Q: The target is a TonB C-terminal domain-containing protein from Noviherbaspirillum: MLSALAAFPAFAVDPDSFRERVLLARDAQDDEQFHSYTEQMAREAGQHFAHTMRKCWTQSQRDPKPFVLVADIGADGRPHDVAVKPAHGAARCFASGFAAVRYLPPPEYPDRDGFPVMVRIGGHK

The starting binder is an antibody Fv: VH: QVQLLQGGAGLLKPSETLSLTCAVYGGSFSSYDWSWIRQPPGKGLEWIGEIDRSGITNYNPSLESRISISVDTSKNQVFLRVRFVTAADTAVYFCSGIKYIRRKREWIDIWGQGTMVTVSS VL: DIVMTQSPLSLPVTPGEPASISCRSSQSLRSRYGPNLFVWYLQKPGQAPHLLIYLASKRASGVPGRFSGSGSGTDFTLKISRVEVEDVGVYYCMQQLQDPPTFGQGTKLEIK

The two are predicted to dock like this:
Amino acid sequence: MLSALAAFPAFAVDPDSFRERVLLARDAQDDEQFHSYTEQMAREAGQHFAHTMRKCWTQSQRDPKPFVLVADIGADGRPHDVAVKPAHGAARCFASGFAAVRYLPPPEYPDRDGFPVMVRIGGHK
Amino acid sequence: QVQLLQGGAGLLKPSETLSLTCAVYGGSFSSYDWSWIRQPPGKGLEWIGEIDRSGITNYNPSLESRISISVDTSKNQVFLRVRFVTAADTAVYFCSGIKYIRRKREWIDIWGQGTMVTVSS
Amino acid sequence: DIVMTQSPLSLPVTPGEPASISCRSSQSLRSRYGPNLFVWYLQKPGQAPHLLIYLASKRASGVPGRFSGSGSGTDFTLKISRVEVEDVGVYYCMQQLQDPPTFGQGTKLEIK
């Protein structure tokens, strides 16, 4: 089961890359065991995201590029390790607003300190 | 069957802007992440950048100041622009699409046939 | 950037014989997401690359069973159990775990 992974359990593991964090968040979003959390989190956070976007866009400039935010939500609902890509001014502004709020406390995510989430802003749908 | 057809200018002078197009046929444009990769003559491959279905871009830091990748979803097209080209930008340029089927952990990978771009002095 | 180093760079092989290509990364590609985000491509003469192996060990659709990939961390291997003439070309490894994604230098497989 874990034979190949057991060679690297707690020693010399590199930090998660942005690419890995996006994939983890997508997997969490699609996982049935987390479905009720991810749905409720999206509902409760949506108004805050919209408000934060409005503030950041108004203060930034015209035509901000779309971006992705990744974060881990701690057991107490506090976000940590918040990152954005690309890291332009409006994205950094949104990241600050994201980080300032306590969210719905998540279930435990296996082998991770925090529940992985992502937010896509300004992309084509 | 999804197919990629590449177009755009193949001969440029230094300082001009390279513009390439990748048209997507026979499949769901919105289910793929799109990438550009280049290969100088006789050399290996270099990843240029990518754009996901939501329009979020990610660029090779070595090129970031000079490139942009965009899509037109109404025309199923992916674009690459490289500003201020030099001879070092001479290469075959490929577009590529990756579709992830996460539940099966399965990747589908498609490539265009490439466009040779020459930057002459 | 993560440097991907392939060995050998040139691989002459007699048809019917096995072949083995190594790829070593300058940093561990082990991730919490699971198997390594590591792929093998084949670029046949005059063609674009096409995917052979993804997630270090999974064969892409349509890839013959004679191809296999293995490895984790920093050391990865592509094996061809019995080389056929259509296998000629340049083999590239690539990591997709960290930005920017990077390729190895390539291994040119030729028939003796």

Where do they meet?

A: Mainly along the target helix bearing Arg19, Glu20, Leu23, Leu24, Asp27 and Asp30. VH Glu50 and VL Asp99 form salt bridges with Arg19, while VL Tyr33 and VL Leu37 cover the leucines. Binder residues always carry VH or VL here, and numbering is sequential along each chain. All structures and effects on binding are computed predictions, not measurements.

Q: Evaluate VL S31N: is the predicted binder better, worse or equivalent?

A: Worse. VL Ser31, in CDR-L1, only grazes target Glu20, and with asparagine the complex cannot be placed reliably. The larger amide may fit poorly, though so faint a contact explains little.

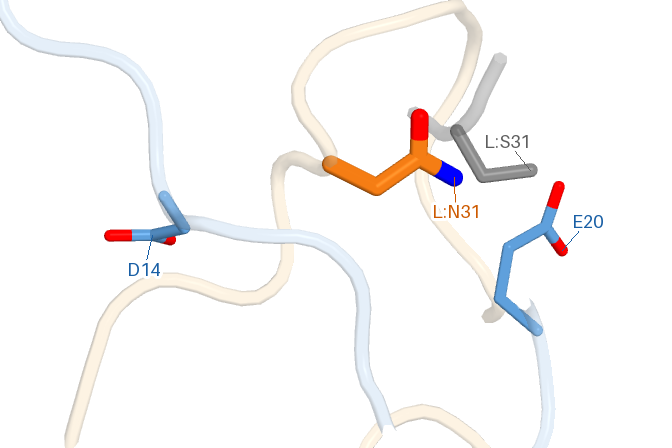
VL S31N near target Asp14 and Glu20, with the old side chain gray, the new one orange and target residues blue. The close-ups each come from a single predicted structure, whose polar contacts are dashed; the discussion ignores those that don't recur across predictions.

Q: Is complex formation favoured or disfavoured by VL R32G?

A: Disfavoured, in the prediction. VL Arg32 in CDR-L1 rests against target Asp111, and the glycine variant has no dependable pose. Glycine removes a positive side chain beside an acidic one and may also loosen the loop.

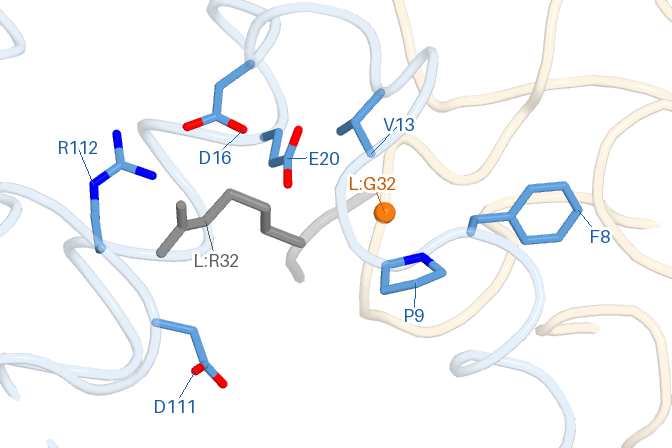
VL R32G laid onto the earlier pose, with target residues including Asp16, Glu20 and Asp111.

Q: Compare VH F29V/VL S31G with the running best: which is expected to bind more tightly?

A: The running best, still the starting design. VH Phe29 in CDR-H1 has no lasting target contact, and VL Ser31 just brushes Glu20. The variant's placement is uncertain. Either change could disturb its loop's shape, but their effects cannot be separated.

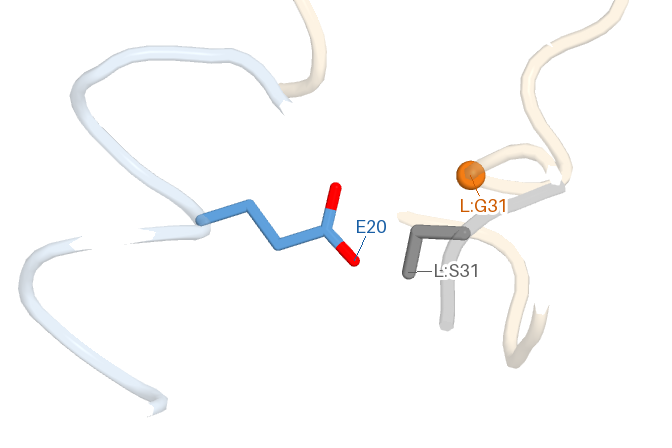
VL S31G laid onto the earlier pose, beside target Glu20.

Q: Does VH K104F reduce binding?

A: No, it greatly increases predicted binding, and becomes the running best. VH Lys104 in CDR-H3 has no consistent partner, whereas phenylalanine lies against target Leu23 and Asp27. VH Tyr100 also settles onto Leu23 and VL Leu97 onto Ser17, though VH Asn58 loses its hydrogen bond to Lys85. The ring probably buries a hydrophobic patch of the helix that charged lysine suits poorly.

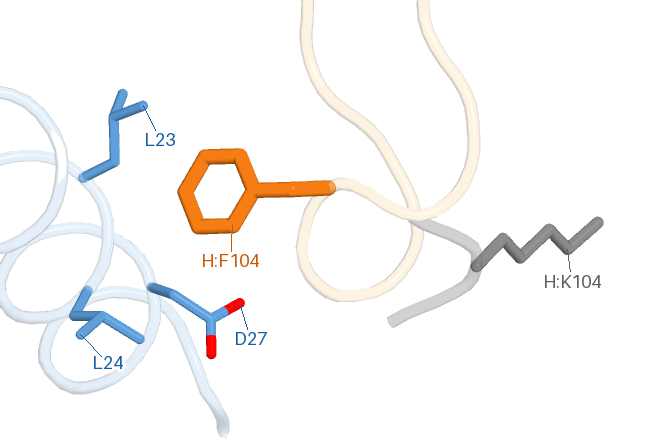
VH K104F with target Leu23, Leu24 and Asp27, the old binder laid onto the new pose.

Q: Which direction does binding move with VH F104W?

A: Predicted binding stays about flat, so phenylalanine remains. Tryptophan keeps the contact with target Leu23 but not Asp27. This suggests that covering Leu23 is the ring's main job, and that extra size adds little.

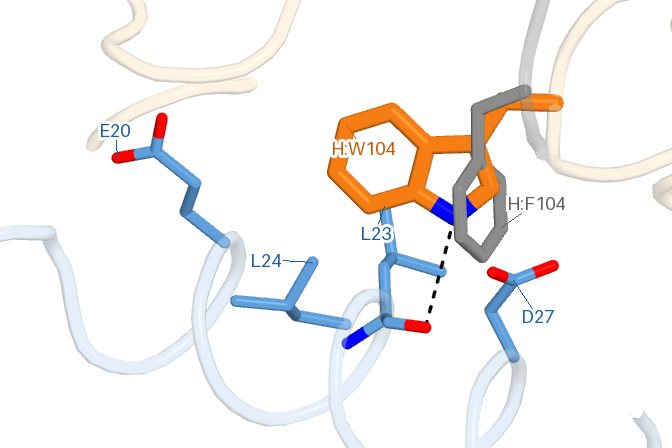
VH F104W with target Glu20, Leu23, Leu24 and Asp27.

Q: How would VL R32L change the interaction?

A: It is predicted to weaken it. VL Arg32 now skims target Asp14 and Asp16. Leucine lightly touches Val13 and Asp16, and VL Leu97 stops packing against Ser17. Even loosely held, a positive charge may suit this acidic neighbourhood better than a hydrocarbon.

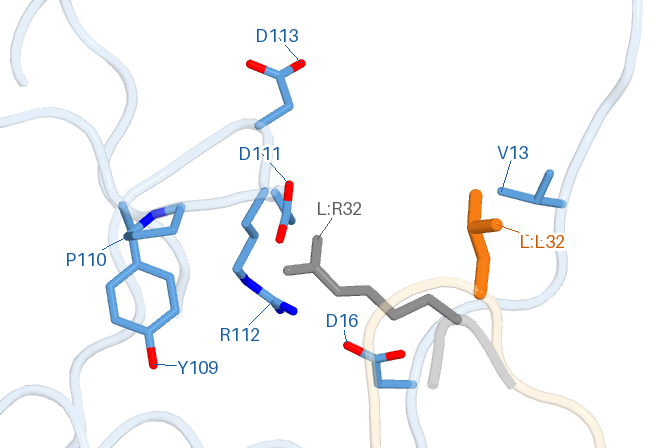
VL R32L among target residues including Val13, Asp16 and Asp111.

Q: Is VH S54H/VL Q98Y a better, worse or equivalent binder?

A: About equivalent, as modelled, and neither change is kept. VH Ser54 in CDR-H2 leans on target Arg120. Histidine keeps that contact, hydrogen-bonds to Arg120 and adds a backbone-to-backbone bond with His124. In CDR-L3, VL Gln98 brushes Ser17 and Arg19, while tyrosine sits firmly against Ser17. VL Asp99 also gains packing with Lys85. The contacts do not explain why these additions bring no gain.

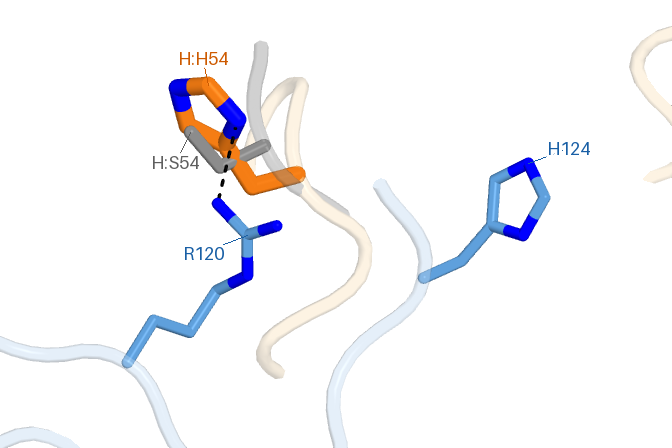
VH S54H with target Arg120 and His124.

Q: Does VH F104L/VL R32G favour or disfavour complex formation?

A: It strongly disfavours it in the prediction. The ring on target Leu23 and Asp27 goes, as does the arginine near Asp14 and Asp16, and no reliable pose emerges. VL R32G is already unfavourable alone in the starting design, so the leucine's share is unknown.

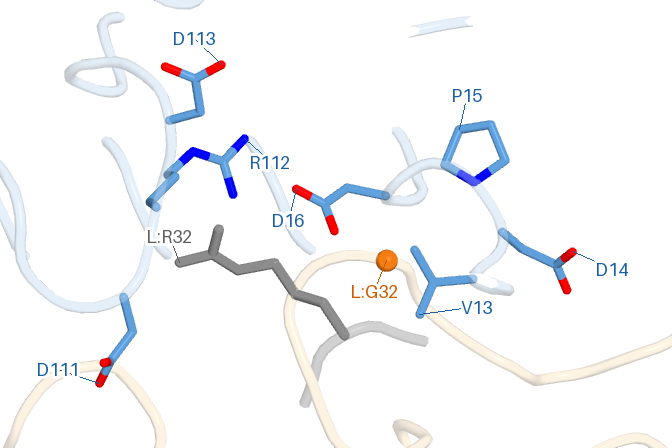
VL R32G among target residues including Asp14, Asp16 and Asp111.

Q: Which is expected to bind more tightly, VH Y100K or the running best?

A: The running best. VH Tyr100 in CDR-H3 presses against target Leu23, which lysine hardly reaches. A flexible, charged chain probably covers leucine less well than a ring, and nearby target Arg26 may repel it.

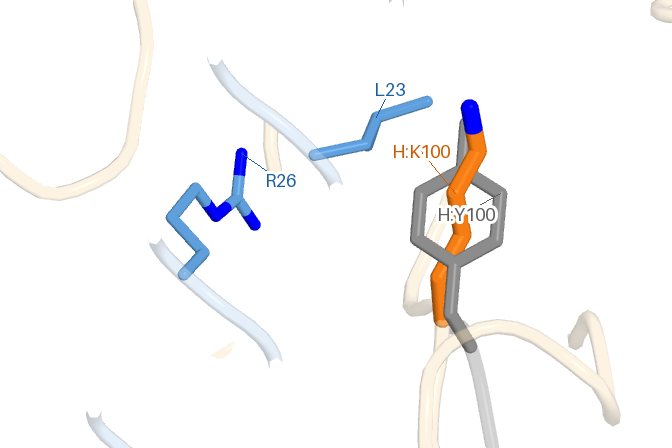
VH Y100K with target Leu23 and Arg26.

Q: Does VH D52V reduce binding?

A: Yes, predicted binding falls sharply. VH Asp52 in CDR-H2 pairs with target Arg120 in the starting design but has no stable partner in the running best, and valine merely grazes Arg26. These contacts do not account for so large a loss. Aspartate may support the loop or complement the positive charge nearby.

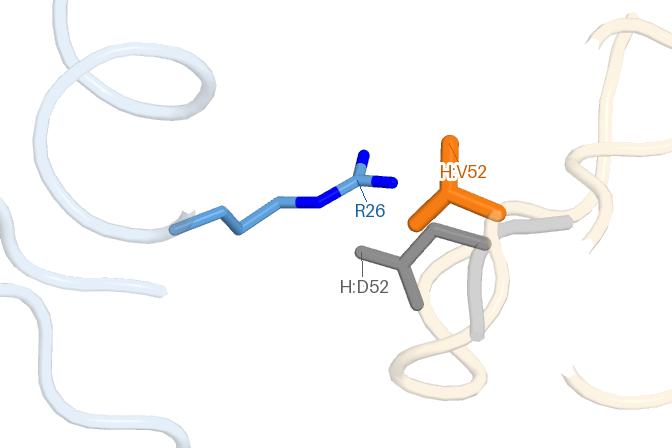
VH D52V beside target Arg26.

Q: Which way does binding move with VH F104Y?

A: It stays roughly level in the prediction, and phenylalanine is retained. Tyrosine keeps target Leu23 and Asp27, reaches Leu24 and adds a backbone hydrogen bond to Asp27. With phenylalanine, tryptophan and tyrosine faring alike, the shared aromatic surface seems to be what matters.

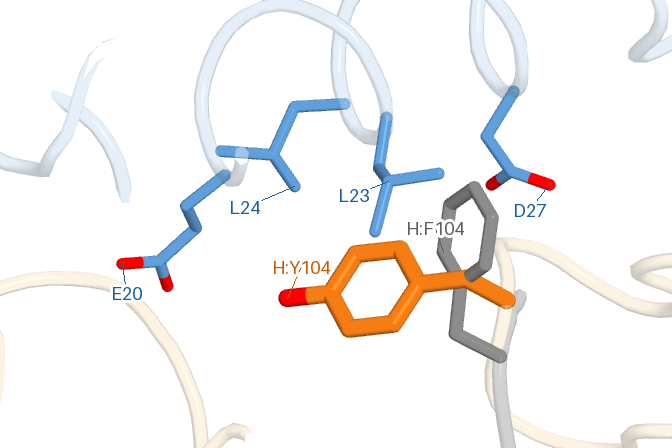
VH F104Y with target Glu20, Leu23, Leu24 and Asp27.

Q: How would VL L37W change the interaction?

A: It is predicted to strengthen it, and joins VH K104F in the running best. At this CDR-L1 position, both leucine and tryptophan lie against target Glu20 and Leu23. Elsewhere, VH Arg103 gains a hydrogen bond to the backbone of Pro110, and VL Arg32 a salt bridge with Asp14. The broad indole may fill the space more fully and steady neighbouring loops.

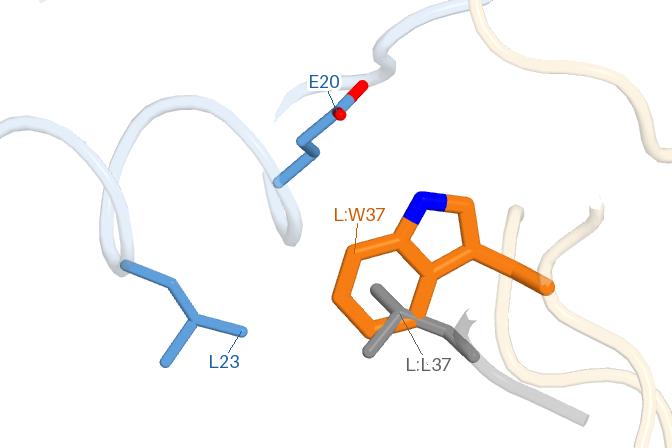
VL L37W with target Glu20 and Leu23.

Q: Evaluate VL S31V/Q96Y: better, worse or equivalent?

A: A far worse binder, by prediction. VL Ser31 now hydrogen-bonds to target Glu20, which valine can only rest against. In CDR-L3, tyrosine preserves the backbone hydrogen bond from VL Gln96 to Arg19. VH Phe104 picks up contact with Asp27, but VH Arg103 loses its hydrogen bonds to Asp27 and Pro110, and VL Arg32 its bridge to Asp14. Losing the serine hydroxyl is a plausible cause, although the bulky tyrosine may contribute.

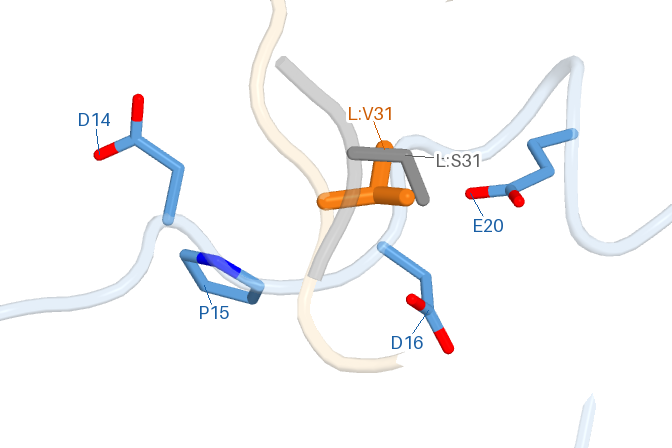
VL S31V with target Asp14, Pro15, Asp16 and Glu20.

Q: Is complex formation favoured or disfavoured by VH Y100N/F104M?

A: Heavily disfavoured, as computed. In the running best, VH Tyr100 covers target Leu23, and VH Phe104 spans Glu20, Leu23 and Leu24. Without both rings, the binder cannot be positioned with confidence. Small, polar asparagine and flexible methionine probably cannot rebuild that surface, though neither can be blamed alone.

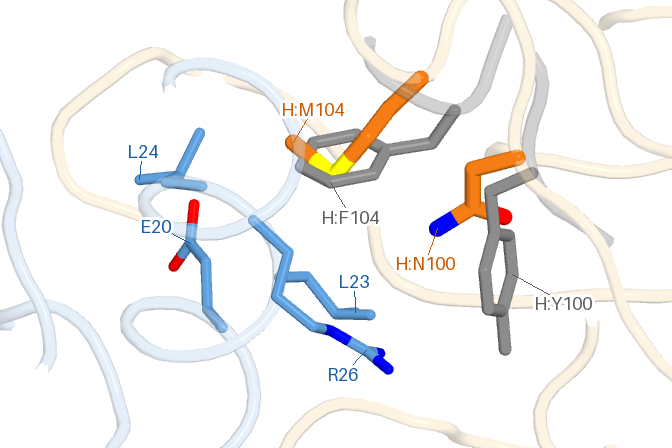
VH Y100N/F104M with target Glu20, Leu23, Leu24 and Arg26.

Q: Compare VH R53K/VL P101L with the running best: which is expected to bind more tightly?

A: The variant, so both changes carry forward. In CDR-H2, lysine behaves like VH Arg53, bridging to target Asp30 while lying against the like-charged Arg26. In CDR-L3, VL Pro101 scarcely meets Arg19, whereas leucine nestles against it. VH Asp52 gains a salt bridge with Arg26, and VH Ile56 reaches Met118. In exchange, VH Arg103 loses its backbone bond to Asp27, VL Arg32 its bridge to Asp14, and VL Asp99 its packing against Arg19. Leucine may suit the hydrocarbon stem of Arg19, but neither change is tested alone.

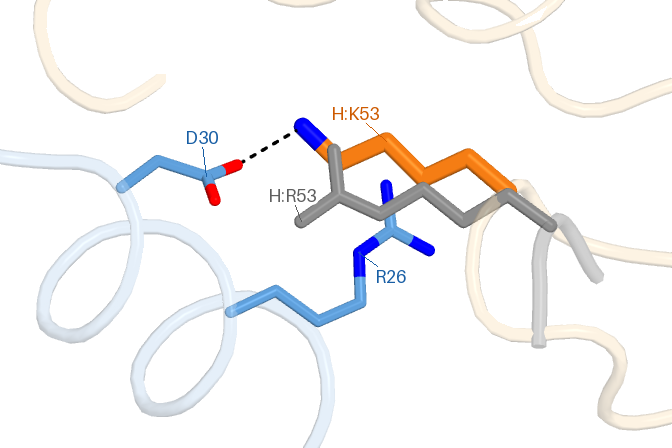
VH R53K with target Arg26 and Asp30.

Q: Does VL L101Y reduce binding?

A: Yes, it reduces predicted binding, so leucine stays. Tyrosine keeps the contact with target Arg19 and adds a hydrogen bond, but the pose shifts. VL Gln96 gains a hydrogen bond to Arg19, VH Arg103 a backbone bond to Asp27, and VH Phe104 contact with Glu20. Meanwhile CDR-H2 loses the links from VH Asp52 to Arg26, VH Gly55 to Arg120 and VH Ile56 to Met118. The larger ring seems to gain locally at that loop's expense.

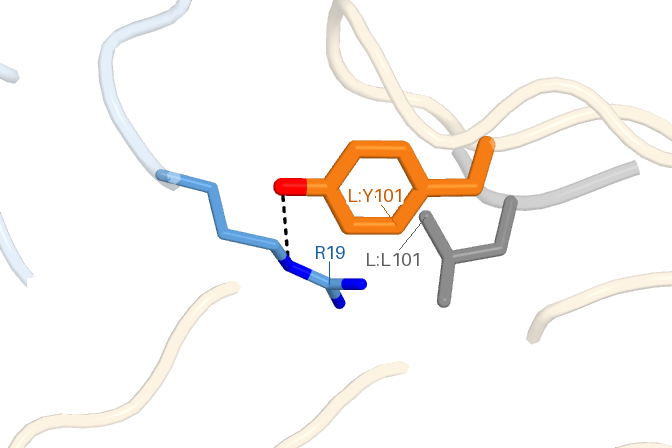
VL L101Y beside target Arg19.

Q: Which design is best overall?

A: The one carrying VH R53K/K104F and VL L37W/P101L. Its predicted binding is far better than the starting design's, with moderate confidence in the modelled interface. Its sequence is: VH: QVQLLQGGAGLLKPSETLSLTCAVYGGSFSSYDWSWIRQPPGKGLEWIGEIDKSGITNYNPSLESRISISVDTSKNQVFLRVRFVTAADTAVYFCSGIKYIRRFREWIDIWGQGTMVTVSS VL: DIVMTQSPLSLPVTPGEPASISCRSSQSLRSRYGPNWFVWYLQKPGQAPHLLIYLASKRASGVPGRFSGSGSGTDFTLKISRVEVEDVGVYYCMQQLQDPLTFGQGTKLEIK

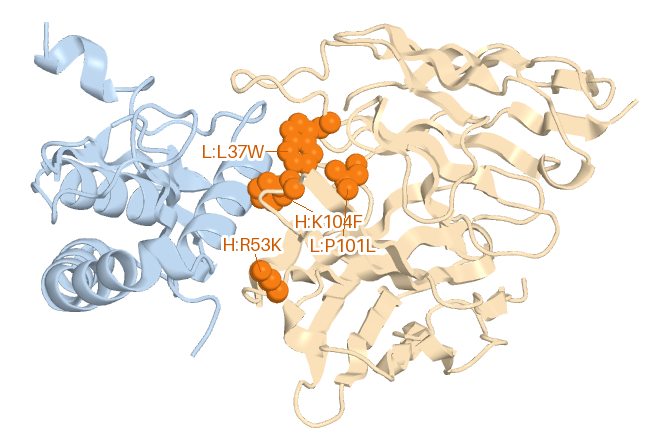
The whole final complex, with the target pale blue, the binder pale orange and side chains that differ from the start as orange spheres.

Q: What does this target want from a binder?

A: The predictions favour aromatic cover around target Leu23: phenylalanine, tyrosine or tryptophan at VH 104, tyrosine at VH 100 and tryptophan at VL 37.

Around that patch, they favour acidic partners for the helix's arginines. In the final design, VH Glu50 and VL Asp99 pair with Arg19, and VH Asp33 and VH Asp52 with Arg26. A positive side chain at VH 53 meets Asp30, leucine at VL 101 fits against Arg19, and the small hydroxyl of VL Ser31 bonds to Glu20. CDR-H2 also holds the target's strands at Val68, Met118 and Arg120.

They argue against lysine at VH 100 or VH 104, stripping both of those rings, valine at VH 52, asparagine at VL 31, and glycine or leucine in place of VL Arg32. They also disfavour tyrosine at VL 101, where a new hydrogen bond comes with a shifted pose and lost CDR-H2 contacts.